# Mutating a minibinder against an HD family hydrolase

The target is an HD family hydrolase from Enterobacterales.

Target sequence: MSFIQTLSGKKFDYINSTIDDIDIEDIAGALSNICRFAGHLSEFYSVAQHSVMCSQLVAPEFAFEALMHDAAEAYCLDIPAPLKALLPDYRRIETRTDQLIRLKFGLPLDETYLVKYADLTMLATERRDLDIDDGSIWPILEGIPPTDLFEIHPLRPGQAFGLFINRFNELMELRQCAA

Starting binder sequence: SEAKEKAEILRRLNSVFNRLFRGYPDAEPAKLMPLLSKLSVEQLQSVLEEAQAALKEVEAETAGMSEEEKKERNAKGPPAFAVLMAKAKELNAQ

Structure prediction before any mutation:
Amino acid sequence: MSFIQTLSGKKFDYINSTIDDIDIEDIAGALSNICRFAGHLSEFYSVAQHSVMCSQLVAPEFAFEALMHDAAEAYCLDIPAPLKALLPDYRRIETRTDQLIRLKFGLPLDETYLVKYADLTMLATERRDLDIDDGSIWPILEGIPPTDLFEIHPLRPGQAFGLFINRFNELMELRQCAA
Amino acid sequence: SEAKEKAEILRRLNSVFNRLFRGYPDAEPAKLMPLLSKLSVEQLQSVLEEAQAALKEVEAETAGMSEEEKKERNAKGPPAFAVLMAKAKELNAQ
């Protein structure tokens, strides 16, 4: 058995799924319930909220990709990088899932470095605003300041869900008008 | 629009960077992006032309190399990254 049943009632098969098995409300629902940093935080902070805030750190032309950059985690969870490095079958499945989502929503299949920079900026901002700054040097963040555009106030899952869906609808409308 | 034109050049730069820095795990092209985002359309086009020329040279130099030979070459680091970083910093200082 290689599938899960999602919130919309669809079956997502990790081996055989197609773009028709992807649903934005399943993505938003799952991401709003997934805590970042494998839950090692003093309070809940979701992938959904992280994704919305990333979308606010790039020019509008890149915002939808930034919103969706972690969408595969709705099916594959937010697995820490050291653990992923030990799990090549997981990485293959995660990559396949990410490619399906990118295909469905018309996103580039390759990493966009502006979005990666926004993601690193959010990591620096999360370190500043959440109880995870241990005073040590984080080499991946060298030269990357946190943003001064906002301070992070963690949202509950239902609030994060609403924020994600509203941002998705806003950016989809902008993409249609810009086409 | 100027914003759409810049985005298009940045997407082309992104494609070139993906190819140019493949196999260089210590390259950090994302750190170029804040410098590039501040540039004018004309300045971005100049950076794109330089990145494309660097890619063409790498592809010509590595044509006919085995994967092992490419690995050995790549262990020396990505010289184009330093050049592109310096150019981006210089253009931003103007």

Every structure and change in binding described here is a computed prediction, not a measurement.

## Trial 1: Asn14→Leu

In the binder's first helix, Asn14 hydrogen-bonds to the backbone of target Glu111 and Tyr113 and touches Thr112 and Tyr113. True or false: Asn14→Leu is predicted to bind better than the reference, the best design so far (here, the starting binder).

False, it is predicted to do far worse. No reliable bound arrangement emerges. Leucine is similar in size, but its side chain cannot form hydrogen bonds, which probably explains the loss.

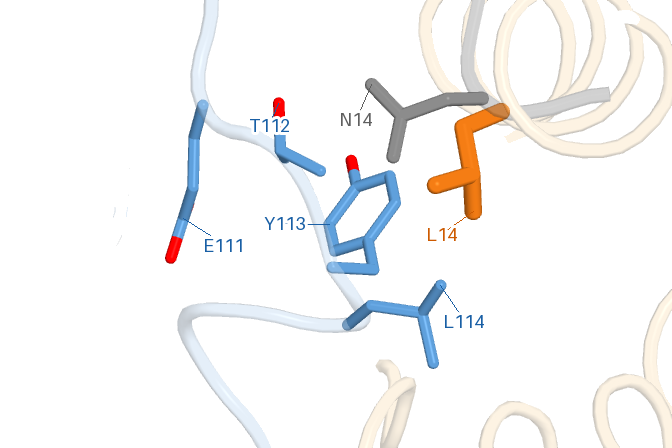
Asn14→Leu overlaid on the reference pose, with the old side chain gray, the new one orange and target residues Glu111 to Leu114 blue. Each close-up shows one of several predicted models, with close polar atoms joined by dashes; the text follows the consensus of the predictions, so the two can differ.

## Trial 2: Leu10→Met and Arg11→Gln

Binder Leu10 rests against target Phe62 and Leu114, while its neighbor Arg11 touches Phe62 and hydrogen-bonds to the target's Glu61 backbone. Do these mutations reduce predicted affinity?

Yes, sharply. Met10 keeps only Leu114, and Gln11 keeps only Phe62, while other contacts shift. Glutamine may be too short to reach the backbone, although either mutation could be responsible.

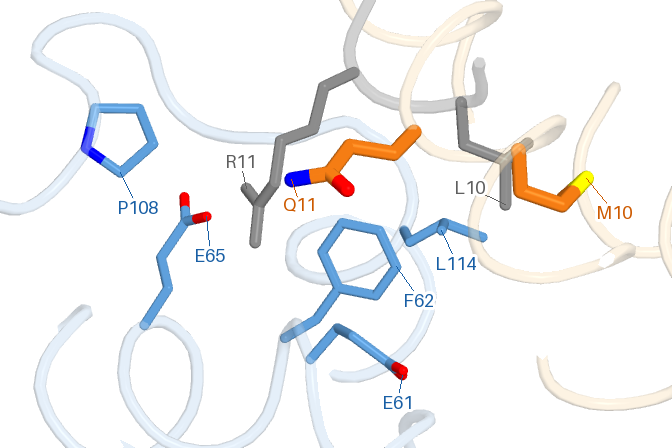
Leu10→Met and Arg11→Gln beside target Glu61, Phe62 and Leu114.

## Trial 3: Ala3→Thr and Asn18→Ala

Binder Ala3 grazes target Glu61. Farther along the first helix, Asn18 touches target Asp110 and Tyr113 and hydrogen-bonds to Tyr113 and the Glu111 backbone. Imagine making both mutations: how would affinity compare?

Predicted affinity is lower than the reference's. Thr3 remains peripheral, while Ala18 only brushes Tyr113. Shrinking residue 18 to a methyl side chain is the likelier cause.

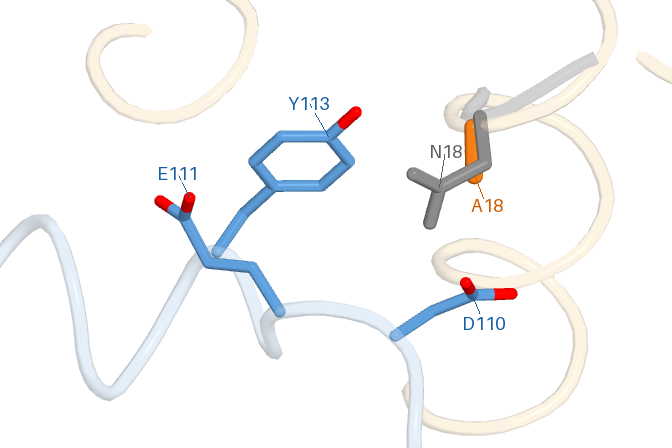
Asn18→Ala beside target Asp110, Glu111 and Tyr113.

## Trial 4: Ala7→Asn and Met33→Tyr

Binder Ala7 sits against target Glu61 and Phe62, and Met33, in the binder's second helix, meets target Tyr113 and Leu114. True or false: the double mutant is expected to outperform the reference.

False, it is expected to bind far more weakly, and it cannot be placed on the target with confidence. Both replacements add bulk and polarity, so either could disrupt a close fit.

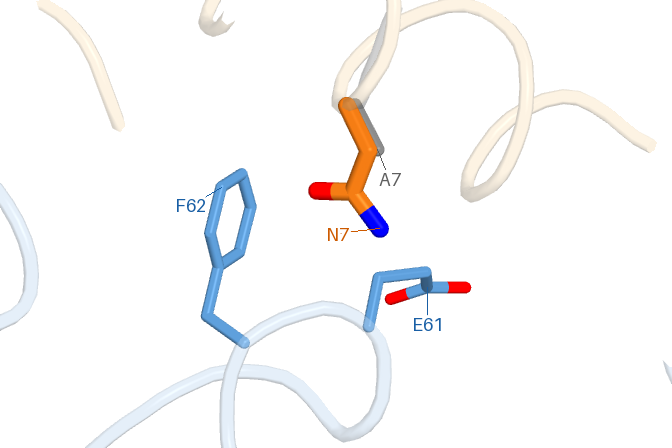
Ala7→Asn overlaid on the reference pose, near target Glu61 and Phe62.

## Trial 5: Pro29→Leu

Pro29, early in the binder's second helix, lies against target Tyr113. Does leucine here reduce predicted affinity?

No, it raises it, and this variant becomes the reference. Leu29 still meets Tyr113. Binder Asp26 and Ala27 gain contacts with target Tyr113 and Ile140, respectively, while binder Ala30 leaves Tyr113 and Asn14 loses its bond to target Glu111. Leucine may cover the aromatic ring better, or removing proline may let the helix settle differently.

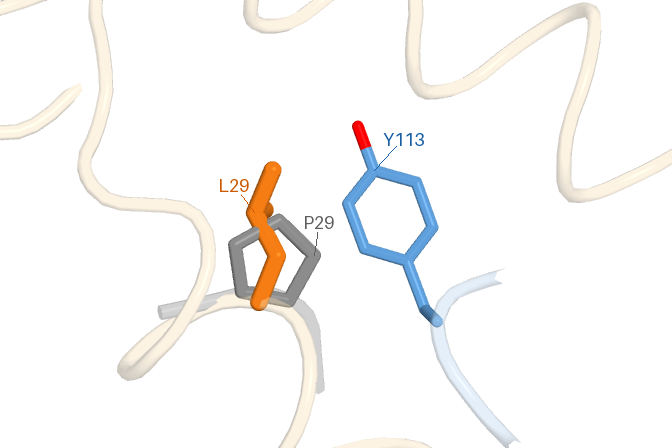
Pro29→Leu beside target Tyr113.

## Trial 6: Lys4→Glu and Leu29→Phe

Binder Lys4 only skims target Glu61 and Ala178, whereas binder Leu29 leans on target Tyr113. Imagine the reference with just these mutations: how would it bind?

Its computed affinity is much lower, with no dependable bound structure. Phenylalanine may be too bulky and rigid beside Tyr113, or Glu4 may repel Glu61. The two effects cannot be separated here.

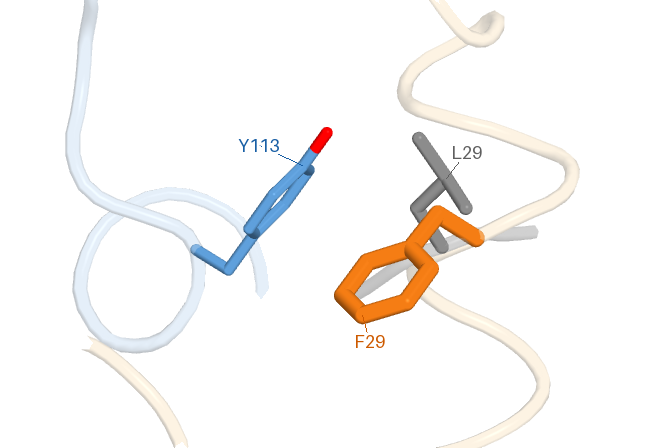
Leu29→Phe beside target Tyr113.

## Trial 7: Lys31→Asn

In the binder's second helix, Lys31 hydrogen-bonds to the backbone of target Glu142 and lies along Ile144 in the same loop. True or false: asparagine here would improve predicted binding.

False, the prediction is far worse, and the binder's placement becomes uncertain. Lysine offers a long hydrocarbon stem for packing and a terminal amine for bonding. Asparagine is probably too short to do both jobs.

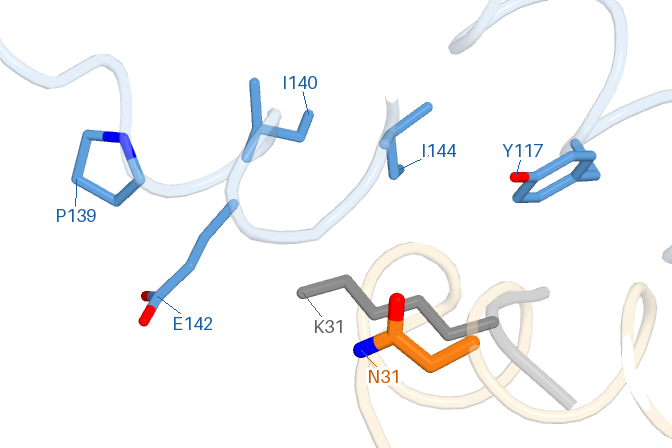
Lys31→Asn overlaid on the reference pose, near target Glu142 and Ile144.

## Trial 8: Arg11→Asn and Asn18→Phe

Binder Arg11 engages the target's Glu61 backbone and Phe62 ring. In this reference, binder Asn18 touches and hydrogen-bonds to target Tyr113. Does replacing both reduce affinity?

Yes, predicted affinity falls steeply, and no convincing complex forms. Asn11 probably lacks arginine's reach, and Phe18 puts a large nonpolar ring where a hydrogen bond was. Either could unsettle the first helix's docking.

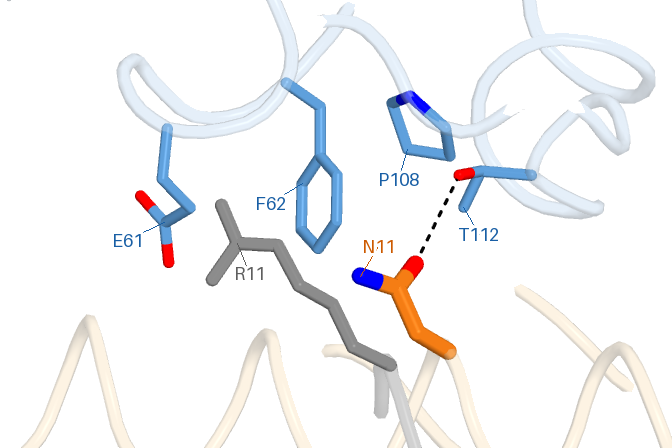
Arg11→Asn beside target Glu61 and Phe62.

## Trial 9: Asn14→Leu

With Leu29 in place, binder Asn14 touches target Thr112 and Tyr113 and bonds only to the Tyr113 backbone. Imagine leucine at position 14 in this setting: how would affinity compare?

It is predicted to be far below the reference's, again without a trustworthy pose. Even with the bond to target Glu111 already absent, the amide seems important, probably because it satisfies the Tyr113 backbone.

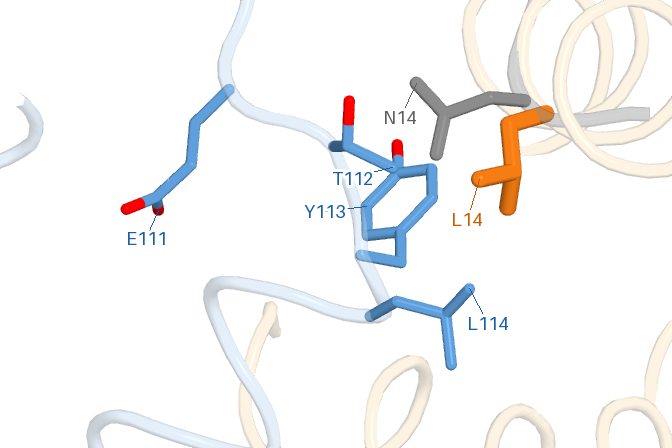
Asn14→Leu overlaid on the reference pose, near target Thr112 and Tyr113.

## Trial 10: Leu29→Lys and Glu57→Lys

Binder Leu29 contacts target Tyr113, while Glu57, in the binder's third helix, has no lasting target contact. True or false: the two lysines would give better modelled binding than the reference.

False, modelled binding is much worse. Lys29 touches Tyr113 and even hydrogen-bonds to it, but binder Asp26 leaves that residue and binder Arg11 loses its bond to target Glu61. The new bond may not repay the cost of partly burying a charge, though Lys57 could also contribute.

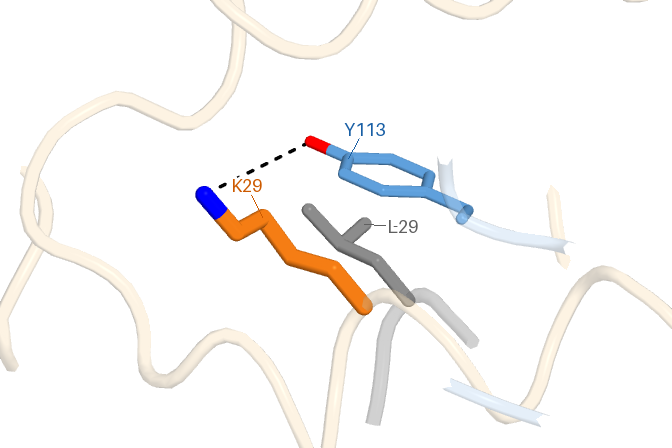
Leu29→Lys beside target Tyr113.

## Trial 11: Ala7→Ser and Leu10→Phe

Binder Ala7 and Leu10 share target Phe62, and also touch target Glu61 and Leu114, respectively. Do these mutations lower predicted affinity?

Yes, by a wide margin. Ser7 keeps alanine's contacts, but Phe10 retains only Leu114. As with Met10, contact with Phe62 disappears, suggesting that leucine's shape fits better. Serine's polarity and weaker helix preference may also matter.

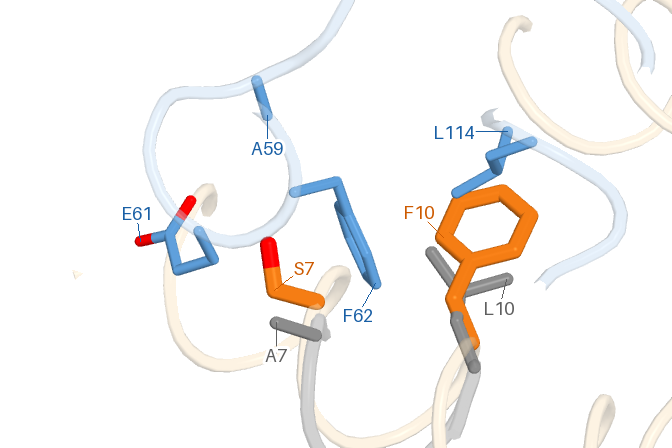
Ala7→Ser and Leu10→Phe beside target Glu61, Phe62 and Leu114.

## Trial 12: Lys31→Ala and Met33→Tyr

Binder Lys31 holds target Glu142 and Ile144, and binder Met33 lies across target Tyr113 and Leu114. Imagine changing both: where would affinity stand?

It is computed to fall far below the reference's, with no well-defined binding mode. Alanine cannot supply lysine's reach or hydrogen bond, which fits trial 7. Tyr33 may add crowding, but it again comes with another plausible cause.

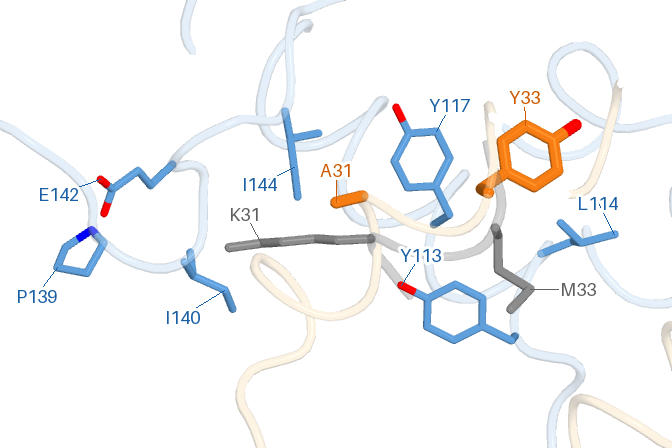
Lys31→Ala and Met33→Tyr beside target Tyr113, Leu114, Glu142 and Ile144.

## Trial 13: Asn18→His and Tyr24→Phe

Binder Asn18 touches and bonds to target Tyr113, while Tyr24, in a binder loop, makes no consistent target contact. True or false: this pair is predicted to outperform the reference.

True, and both mutations are carried forward. His18 keeps the Tyr113 interactions, touches target Asp110 and bonds to the Glu111 backbone. Binder Asn14 regains its own Glu111 bond, although binder Asp26 now sits near that like-charged residue. Histidine may fit this loop more fully, but its effect is not isolated from Phe24's.

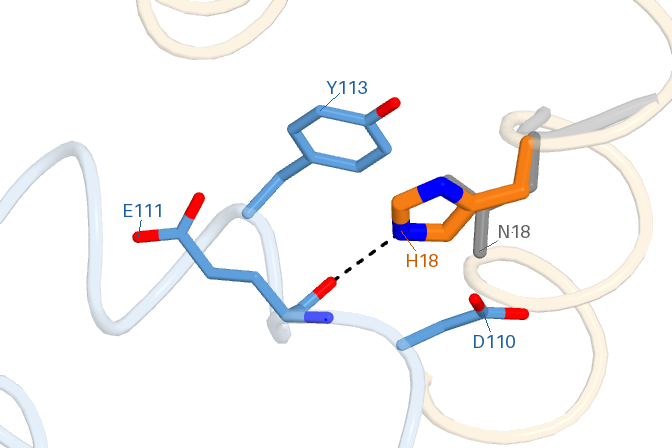
Asn18→His beside target Asp110, Glu111 and Tyr113.

## Trial 14: His18→Val and Glu57→Lys

Binder His18 engages target Asp110, Glu111 and Tyr113, while binder Glu57 has no regular partner on the target. Do these mutations reduce predicted affinity?

No, they leave it about the same, and the reference stays. Val18 touches Asp110 and Tyr113 without histidine's hydrogen bonds, and binder Asp26 is no longer close to Glu111. Packing may matter more than bonding at position 18, or reduced repulsion may offset the lost bonds.

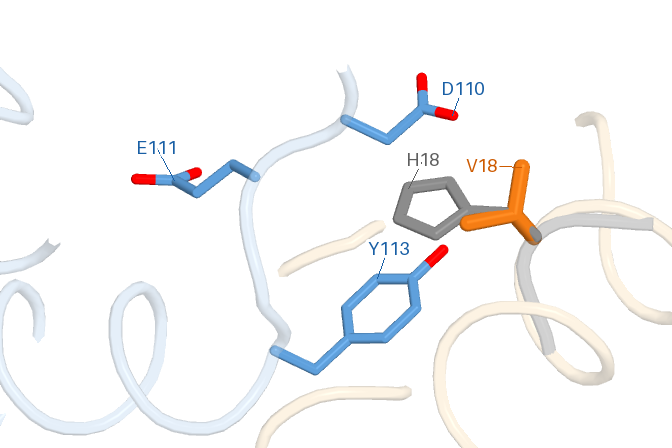
His18→Val beside target Asp110, Glu111 and Tyr113.

## Trial 15: Ala7→Val and His18→Arg

Binder Ala7 nestles against target Glu61 and Phe62, and binder His18 spans target Asp110, Glu111 and Tyr113. Imagine enlarging both: how would affinity compare?

Expected affinity is lower than the reference's. Both new residues preserve their predecessors' contacts, but binder Leu10 loses Phe62 and binder Asn14 loses its Glu111 bond. Binder Asp26 also parts from Glu111. Extra bulk at either position may nudge the first helix out of place.

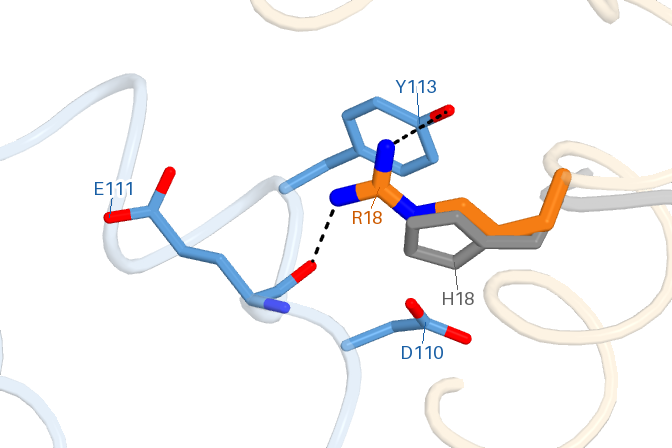
His18→Arg beside target Asp110, Glu111 and Tyr113.

## Trial 16: Pro34→Phe and Gln45→Glu

Pro34, in the binder's second helix, touches target Tyr117, while Gln45, in its third, has no stable target contact. True or false: this variant is predicted to bind better than the reference.

True, and it becomes the reference with both mutations. Phe34 stays against Tyr117, binder Ser37 gains target Leu114, and binder Ala27 loses target Ile140. Aromatic packing or a more regular helix without proline could explain the gain, though Glu45 may contribute.

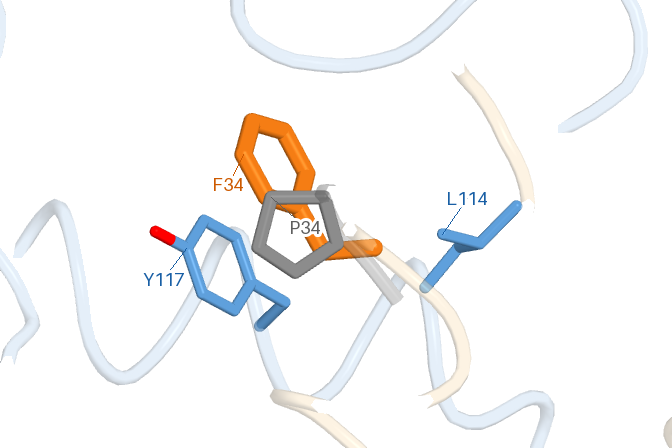
Pro34→Phe beside target Leu114 and Tyr117.

## Trial 17: His18→Asn and Phe34→Pro

Binder His18 meets target Asp110, Glu111 and Tyr113, and binder Phe34 meets target Tyr117. Does restoring both starting residues reduce predicted affinity?

Yes, it does. Asn18 holds only Tyr113, and Pro34 still touches Tyr117. Binder Asn14 loses its Glu111 bond and binder Ser37 loses target Leu114, although binder Ala27 regains target Ile140. Because Phe24 and Glu45 remain in the binder, this supports His18 and Phe34 as a pair without dividing the credit.

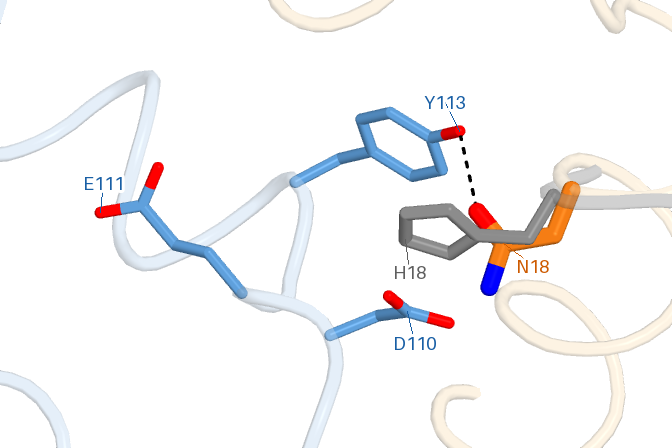
His18→Asn beside target Asp110, Glu111 and Tyr113.

## Trial 18: Lys4→Tyr

Binder Lys4 makes only glancing contact with target Glu61 and Ala178. Imagine a binder differing only by tyrosine here: how would its affinity compare?

Predicted affinity is roughly unchanged, so the reference stays. Tyr4 merely brushes Glu61, suggesting that it sits too far out for its ring to help.

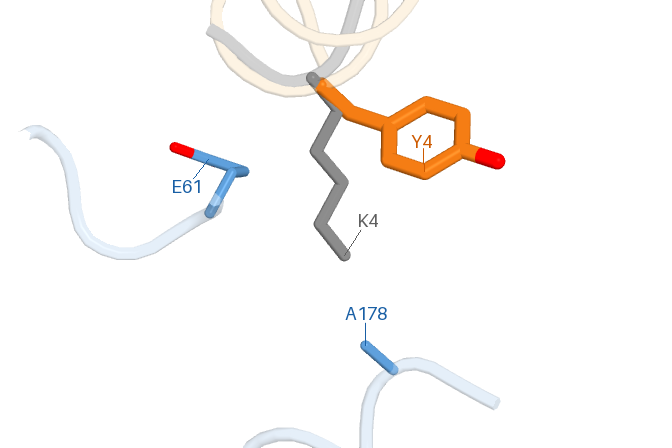
Lys4→Tyr beside target Glu61 and Ala178.

## What the target wants from a binder

The best design comes from trial 16 and carries Asn18→His, Tyr24→Phe, Pro29→Leu, Pro34→Phe and Gln45→Glu. It is predicted to bind far better than the starting binder, with a confidently modelled interface.

Final binder sequence: SEAKEKAEILRRLNSVFHRLFRGFPDAELAKLMFLLSKLSVEQLESVLEEAQAALKEVEAETAGMSEEEKKERNAKGPPAFAVLMAKAKELNAQ

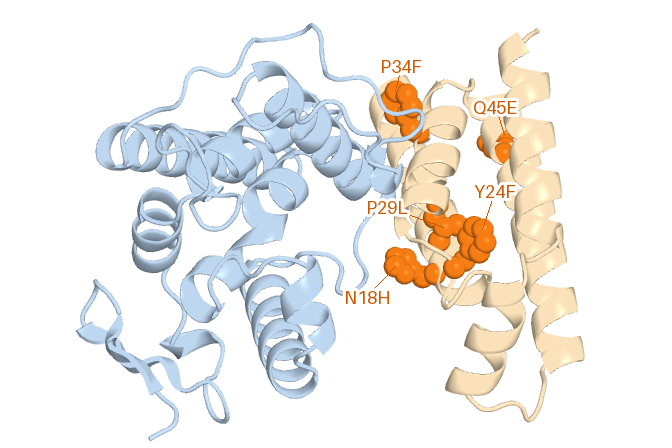
The final complex, with the target pale blue, the binder pale orange and side chains that differ from the start as orange spheres.

The predictions favor hydrophobic side chains over target Tyr113, Leu114 and Tyr117, supplied by binder Leu29, Met33 and Phe34. Of the adopted mutations, only Pro29→Leu shows its benefit alone.

Around this patch, they favor polar groups that reach the target's backbone. Binder Asn14 and Lys31 have the clearest support, since replacing either alone is very costly, while the case for Arg11 rests on paired mutations. Binder position 18 appears to suit a medium-sized residue touching target Asp110 and Tyr113, with histidine and valine variants faring similarly. Near target Phe62, small Ala7 and branched Leu10 remain the preferred binder residues, although Leu10 is not among the final design's steady contacts. Position 4 tolerates tyrosine.

The predictions argue against removing the binder's amide at 14 or shortening its side chains at 11 and 31. With less certainty, because the mutations come in pairs, they also disfavor larger or polar residues at 7, alanine or very bulky residues at 18, lysine or phenylalanine at 29, and tyrosine at 33.